The starting design was an 87-residue minibinder modelled against a helix-destabilizing protein from Sphingopyxis. Its first and third helices lay across the target's strands, while its second helix stayed out of the interface.

Target sequence: MKQKADFIITGRIGKIDAKEKVAHIDVATKYPYKDKDDNWKDRTVWNRVTLFKKQHERVTEIGVGDLVTFEGRVGQSSYERNGVRHYNVDLTVNDFTIERRKGEQATTTNDTPPAEDDDHVPF

Starting design: GPPLRRLSQRQLNNLADAMRDMQNYQNLALDAGDGELAEEYREKARRAFARYERLHRRYLGSEPPPYDEDDLKKIEEMFWEVLVRYQ

Co-folded model of the target and the binder:
Amino acid sequence: MKQKADFIITGRIGKIDAKEKVAHIDVATKYPYKDKDDNWKDRTVWNRVTLFKKQHERVTEIGVGDLVTFEGRVGQSSYERNGVRHYNVDLTVNDFTIERRKGEQATTTNDTPPAEDDDHVPF
Amino acid sequence: GPPLRRLSQRQLNNLADAMRDMQNYQNLALDAGDGELAEEYREKARRAFARYERLHRRYLGSEPPPYDEDDLKKIEEMFWEVLVRYQ
């Protein structure tokens, strides 16, 4: 049996920090939860994912506001500060899929005639 | 058309960092339940929102929606509008 430590995150991109050989992307994911009064609400959780190599080269495909699914591997790194060891979760992206671009619906409307209008509506 | 004022990538990132911190601390507070630990997380969330508020005022010249830890919806809607429209 193959061993696995994987993640899948779908969310909106809030920040892209692209450097020469690495990119960090902050992703906001909305989750439903029940409050104490049994009402459904949303909570937003942020995660930072990291792109190296081939995935770093693709970072120009995505932008802030896009809805993207990232999948990859989970790991940890650590550092020591003031005698205390701190651990970071490392989310290294293996692949991603753009689910919806910011403004895509507006861009598509401008470029594509309405599909349901009859044959006399230009666009 | 786009808004008259645009923000730099650095300014947008600073707003996003503060919003991320506020929302993640609020989530930790929810997961911690009641008690001292939850209140520590709530205080960190309030401090992160105060930072967002100062940046929003500085960059956009206006106040964001007021902080309501029981209903963050208006703040979230405004934040995404800023990030999408002012870039």

Along helix 1, binder N13, D17 and R20 faced the target's charged pair K15 and D26. Binder R20, Q23 and N24 gathered around target W46, and binder N27, L30 and D31 met a patch formed by target Y33, R43 and T44. From helix 3, F79 and W80 also touched target W46, with binder W80 and L83 covering the surface around target G14. All structures and binding outcomes here are computer predictions, and none was measured.

## Design 1: A16E

Binder A16, in helix 1, only grazed target G14 and K15. Its substitution by glutamate was predicted to impair binding severely, and the model could no longer place the binder with confidence. A longer, charged side chain probably fitted poorly so close to the target strand, even with a lysine nearby. The starting design remained the parent sequence.

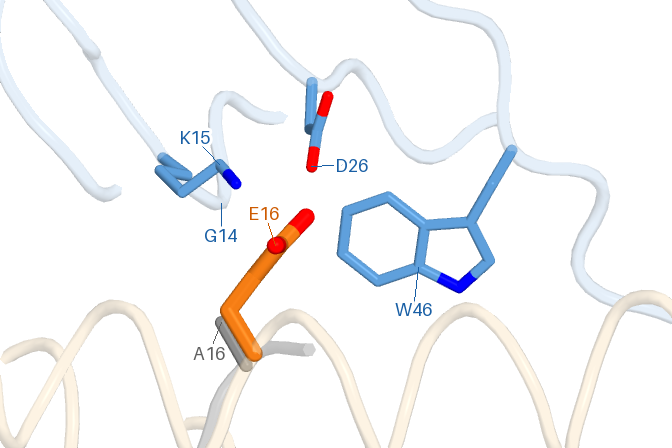
A16E with target G14, K15, D26 and W46, showing the old side chain in gray, the new one in orange and target residues in blue. In every panel, a dashed line is a polar contact in that particular model; the description keeps to bonds found in a majority of the models.

## Design 2: Q87R

At the binder's C terminus, Q87 rested against target K102 and hydrogen bonded to it. With arginine there, the design was less likely to bind, by the model, and was set aside. Both contacts gave way to a close approach of positive charges, and binder D17 stopped packing against target K15. Trading a hydrogen bond for repulsion was the likely cost.

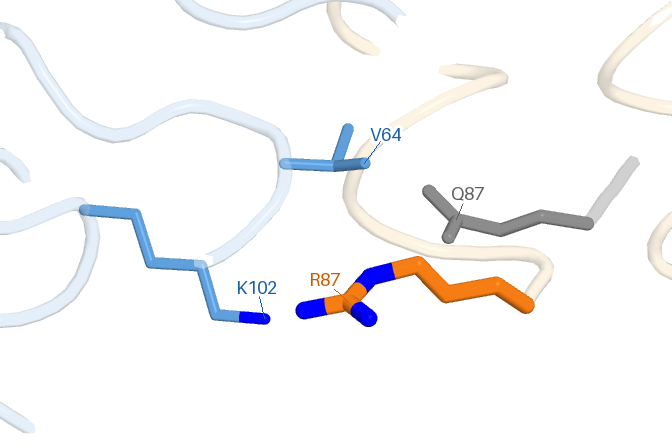
Q87R beside target V64 and K102.

## Design 3: L30E

L30, in binder helix 1, lay against target Y33. Glutamate in its place was expected to make little difference, and leucine was kept. E30 hydrogen bonded to target Y33 and formed a salt bridge with target R43, while the backbone of binder N27 lost its hydrogen bond to that arginine. The new polar contacts may simply have offset what was lost, along with the cost of pulling water away from a carboxylate.

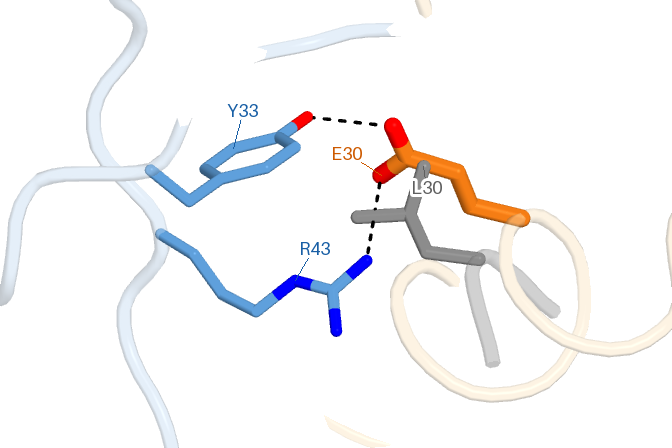
L30E with target Y33 and R43.

## Design 4: Q23N

Binder Q23, also in helix 1, touched target T44 and hydrogen bonded to target W46. Shortening it to asparagine was predicted to improve binding, and this design became the parent sequence. N23 kept both contacts and also packed against the tryptophan. With one methylene fewer, the amide probably sat more snugly and had less flexibility to give up.

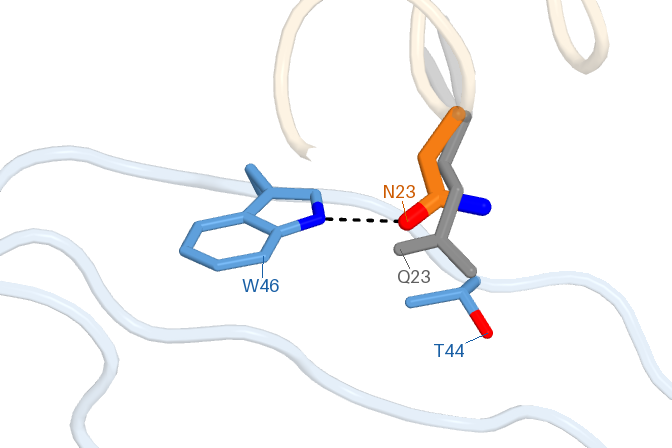
Q23N next to target T44 and W46.

## Design 5: N27Q

One helical turn along, binder N27 lay against target R43 and hydrogen bonded both to it and to the backbone of target T44. Lengthening it to glutamine was strongly disfavored by the calculation, so asparagine stayed. Q27 still engaged target R43 and now touched target V45, but the bond to the T44 backbone disappeared, as did the salt bridge from binder D31 to target R43. A strand's backbone has little freedom to adjust, so the longer amide probably overshot its partner.

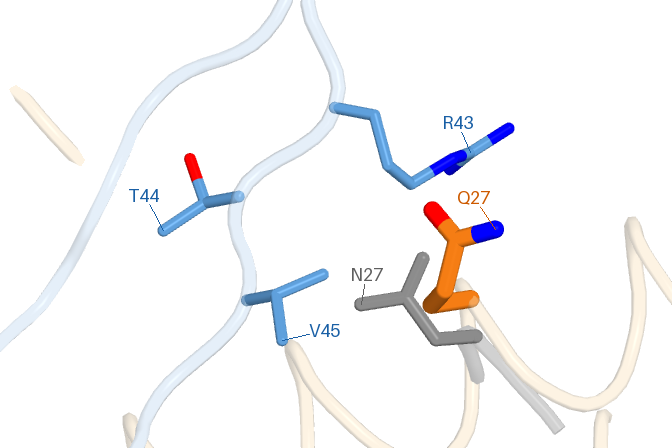
N27Q among target R43, T44 and V45.

## Design 6: E40R

E40, in binder helix 2, had no lasting contact with the target. Reversing its charge with arginine was predicted to stabilize the complex, and E40R joined Q23N in the parent sequence. R40 made no persistent target contact either, and binder N24 ceased to pack against target W46. The contacts did not explain the gain, though an effect on the binder's own fold or overall charge was possible.

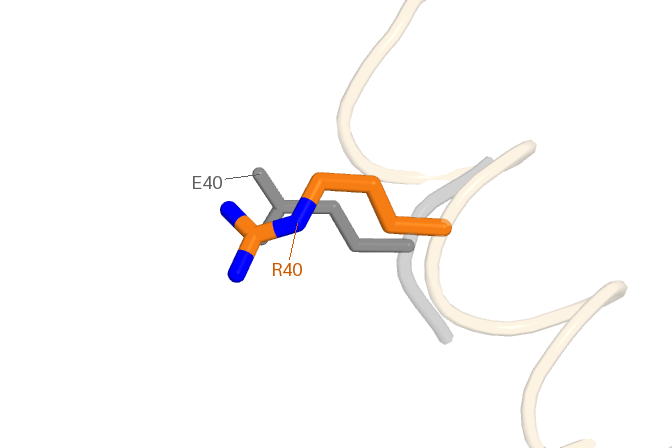
E40R, with no target residue near enough to be drawn.

## Design 7: A16M

In the parent sequence, binder A16 brushed target G14, K15 and W46. Methionine here was expected to hurt and was not adopted. M16 packed against target K15, D26 and W46, but the binder shifted. Its Q9 now reached target K15 and D17, and its L12 touched target K15, while that lysine lost its packing with binder N13 and its salt bridge with binder D17. Together with A16E, this suggested that the original arrangement had room for only a small side chain.

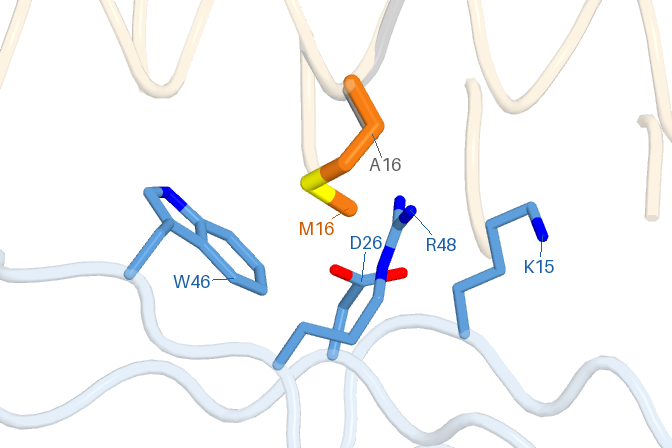
A16M with target K15, D26, W46 and R48, the old binder overlaid on the new pose.

## Design 8: N24F

Binder N24, in helix 1, hydrogen bonded to the backbone of target W46. Substitution by phenylalanine was predicted to destabilize the complex greatly, and the parent sequence stood. The binder took up a different position, in which F24 found no stable partner on the target. The ring could not replace the amide's hydrogen bond and was probably too bulky for the space.

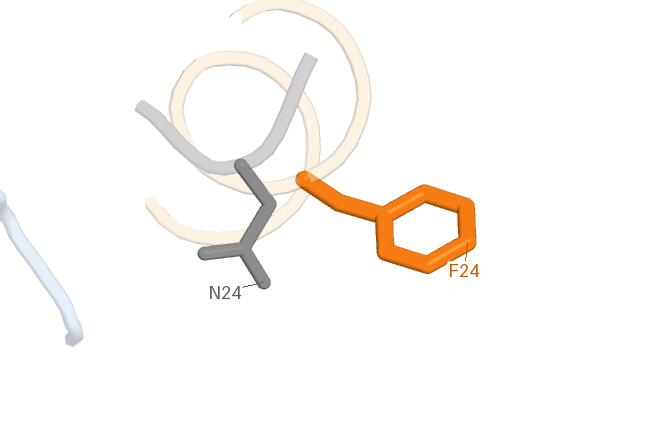
N24F, with the old binder overlaid on the new pose and no target residue close enough to show.

## Design 9: D31I

Near the end of helix 1, binder D31 formed a salt bridge with target R43. The isoleucine design was far less likely to bind, by the model, and was dropped. No reliable arrangement of the complex emerged, so new contacts could not be read. A branched hydrocarbon cannot pair with arginine, and losing that pairing plausibly loosened this end of the helix.

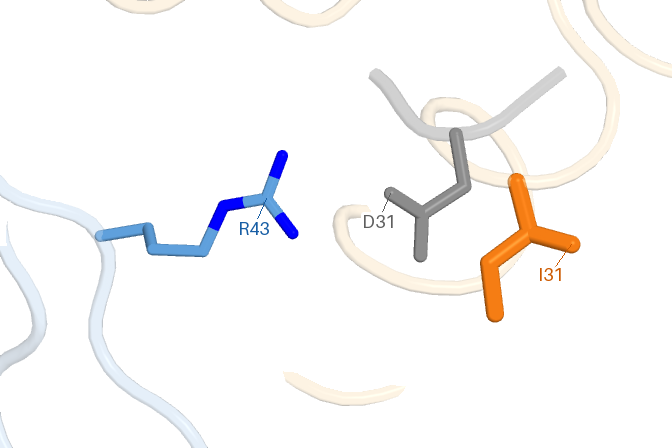
D31I near target R43, with the variant superimposed on the earlier pose.

## Design 10: N13E

Binder N13, early in helix 1, leaned on target K15. Changing it to glutamate was expected to hurt badly, and asparagine was retained. E13 still touched the lysine but formed no salt bridge, and distant binder Q87 lost its contacts with target K102 and the backbone of target V64. The local contacts gave no clear reason for so large a loss, but they showed that neighboring opposite charges need not pair.

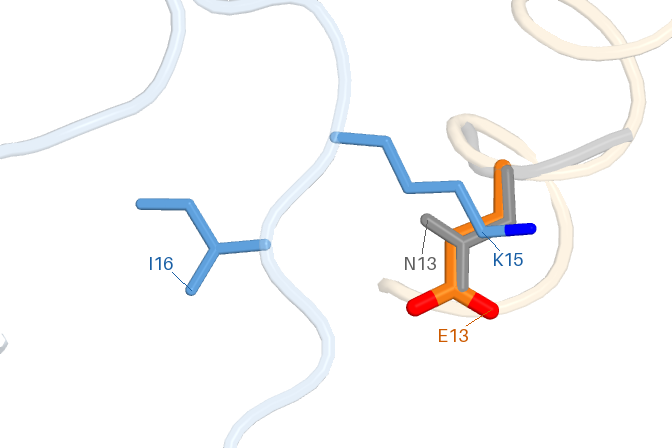
N13E beside target K15 and I16.

## Design 11: N27F

In the parent sequence, binder N27 packed against target R43 and hydrogen bonded to the backbone of target T44. Phenylalanine was predicted to impair binding sharply and was not carried forward. The model found no convincing placement for this binder. Since glutamine had also fared poorly, the position seemed to need a short polar side chain able to meet the target backbone precisely.

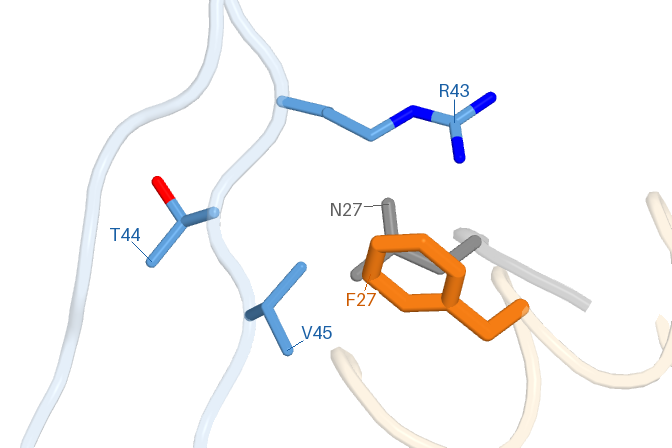
N27F with target R43, T44 and V45, the variant superimposed on the earlier pose.

## Design 12: D17I

Binder D17, in helix 1, made a salt bridge with target K15 but also sat near the negative charge of target D26. The calculation heavily disfavored isoleucine here, leaving the parent sequence unchanged. The binder's position on the target became uncertain. Any relief from repulsion was apparently outweighed by losing the salt bridge and putting a nonpolar group in a charged patch.

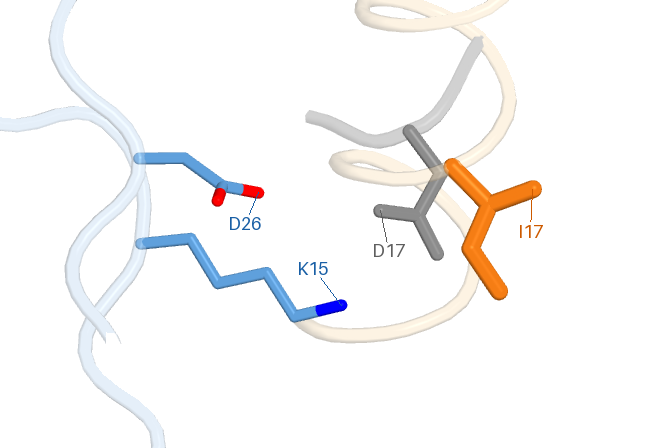
D17I near target K15 and D26, with the variant placed on the earlier pose.

## Design 13: A48S+D71N+M78N+Q87S

This design combined A48S in helix 2, D71N in a loop, M78N in helix 3 and Q87S at the C terminus. Of the old binder residues, only Q87 consistently met the target, packing against K102 and hydrogen bonding to it and to the V64 backbone. The combination was predicted to improve binding, and all four substitutions entered the parent sequence.

Binder S87 hydrogen bonded to target K102 through both backbone and side chain, while the other new residues remained off the interface. Binder D17 gained packing against target K15, binder W80 exchanged target W46 for G65, and binder N24 lost its bond to the target W46 backbone. A short hydroxyl side chain may have suited the lysine, but no single substitution could be credited.

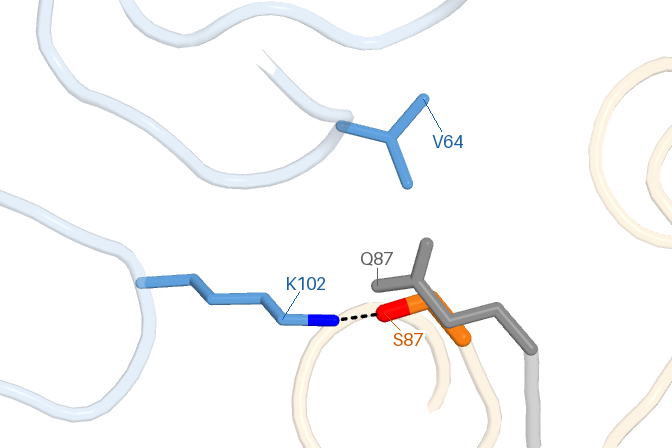
Q87S with target V64 and K102.

## Design 14: N13E

Binder N13 still rested on target K15 when glutamate was tried in the new parent sequence. The substitution was again disfavored by the calculation, though less heavily, and was left out. E13 touched the lysine without a salt bridge, and the binder shifted. Its Q9 gained a hydrogen bond to the backbone of target I16, but its D17 lost packing against target K15 and its S87 backbone let go of target K102. Both times, glutamate disturbed the distant C terminus, suggesting an effect on how the whole binder sat.

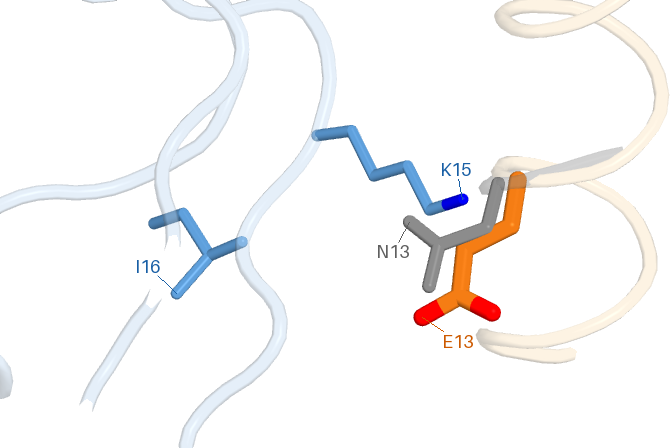
N13E alongside target K15 and I16.

## Design 15: R20K

Binder R20, in helix 1, formed a salt bridge with target D26 and lay against target W46, close to the positive target K15. Lysine was predicted to leave binding about the same, so arginine stayed. K20 preserved the salt bridge and the packing, and its like-charged neighbor became target R48. Either residue apparently supplied what was needed, a long aliphatic stem with a positive tip.

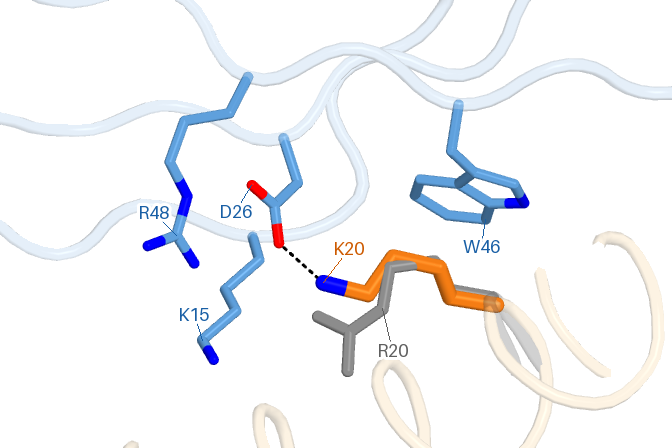
R20K among target K15, D26, W46 and R48.

## Design 16: N23Y

Binder N23 nestled against target T44 and W46, with a hydrogen bond to the tryptophan. Tyrosine was predicted to destabilize the complex markedly and was rejected. Y23 touched both residues but lacked the hydrogen bond. Binder E76 traded its hydrogen bond to target T44 for a salt bridge with target K30, and the binder S87 backbone lost its bond to target K102. The large ring probably unsettled a site better suited to a compact amide.

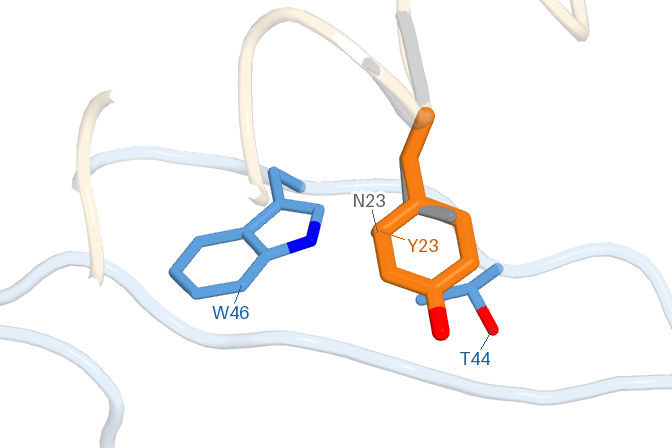
N23Y next to target T44 and W46.

## What this target wants from a binder

The best design overall was design 13, carrying Q23N+E40R+A48S+D71N+M78N+Q87S. By the model, it was far more likely to bind than the starting design, and its interface was predicted with confidence.

Final sequence: GPPLRRLSQRQLNNLADAMRDMNNYQNLALDAGDGELAERYREKARRSFARYERLHRRYLGSEPPPYDEDNLKKIEENFWEVLVRYS

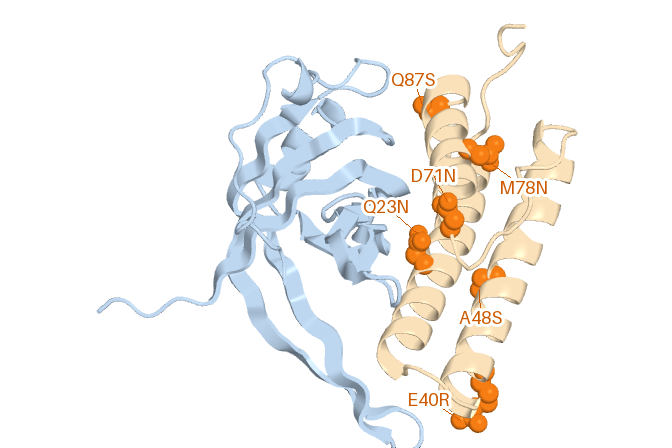
The whole final complex, with the target pale blue, the binder pale orange and side chains that differ from the start as orange spheres.

The predictions favored a first helix with short side chains close to the target's strands: alanine at binder position 16, and asparagine at 23 and 27 for hydrogen bonds to target W46 and the T44 backbone. They also favored matched charges, with binder D17 facing target K15, binder D31 facing target R43, and arginine or lysine at binder position 20 facing target D26. Binder position 30 accepted either leucine or glutamate.

In helix 3, binder F79, W80 and L83 supplied nonpolar packing around target W46, G14 and V64, although no substitution tested them. Opposite target K102, a neutral polar residue at binder position 87 was preferred to arginine. The changes to avoid, by these predictions, were added bulk at binder positions 16, 23, 24 and 27, nonpolar replacements for the paired aspartates, and glutamate at position 13.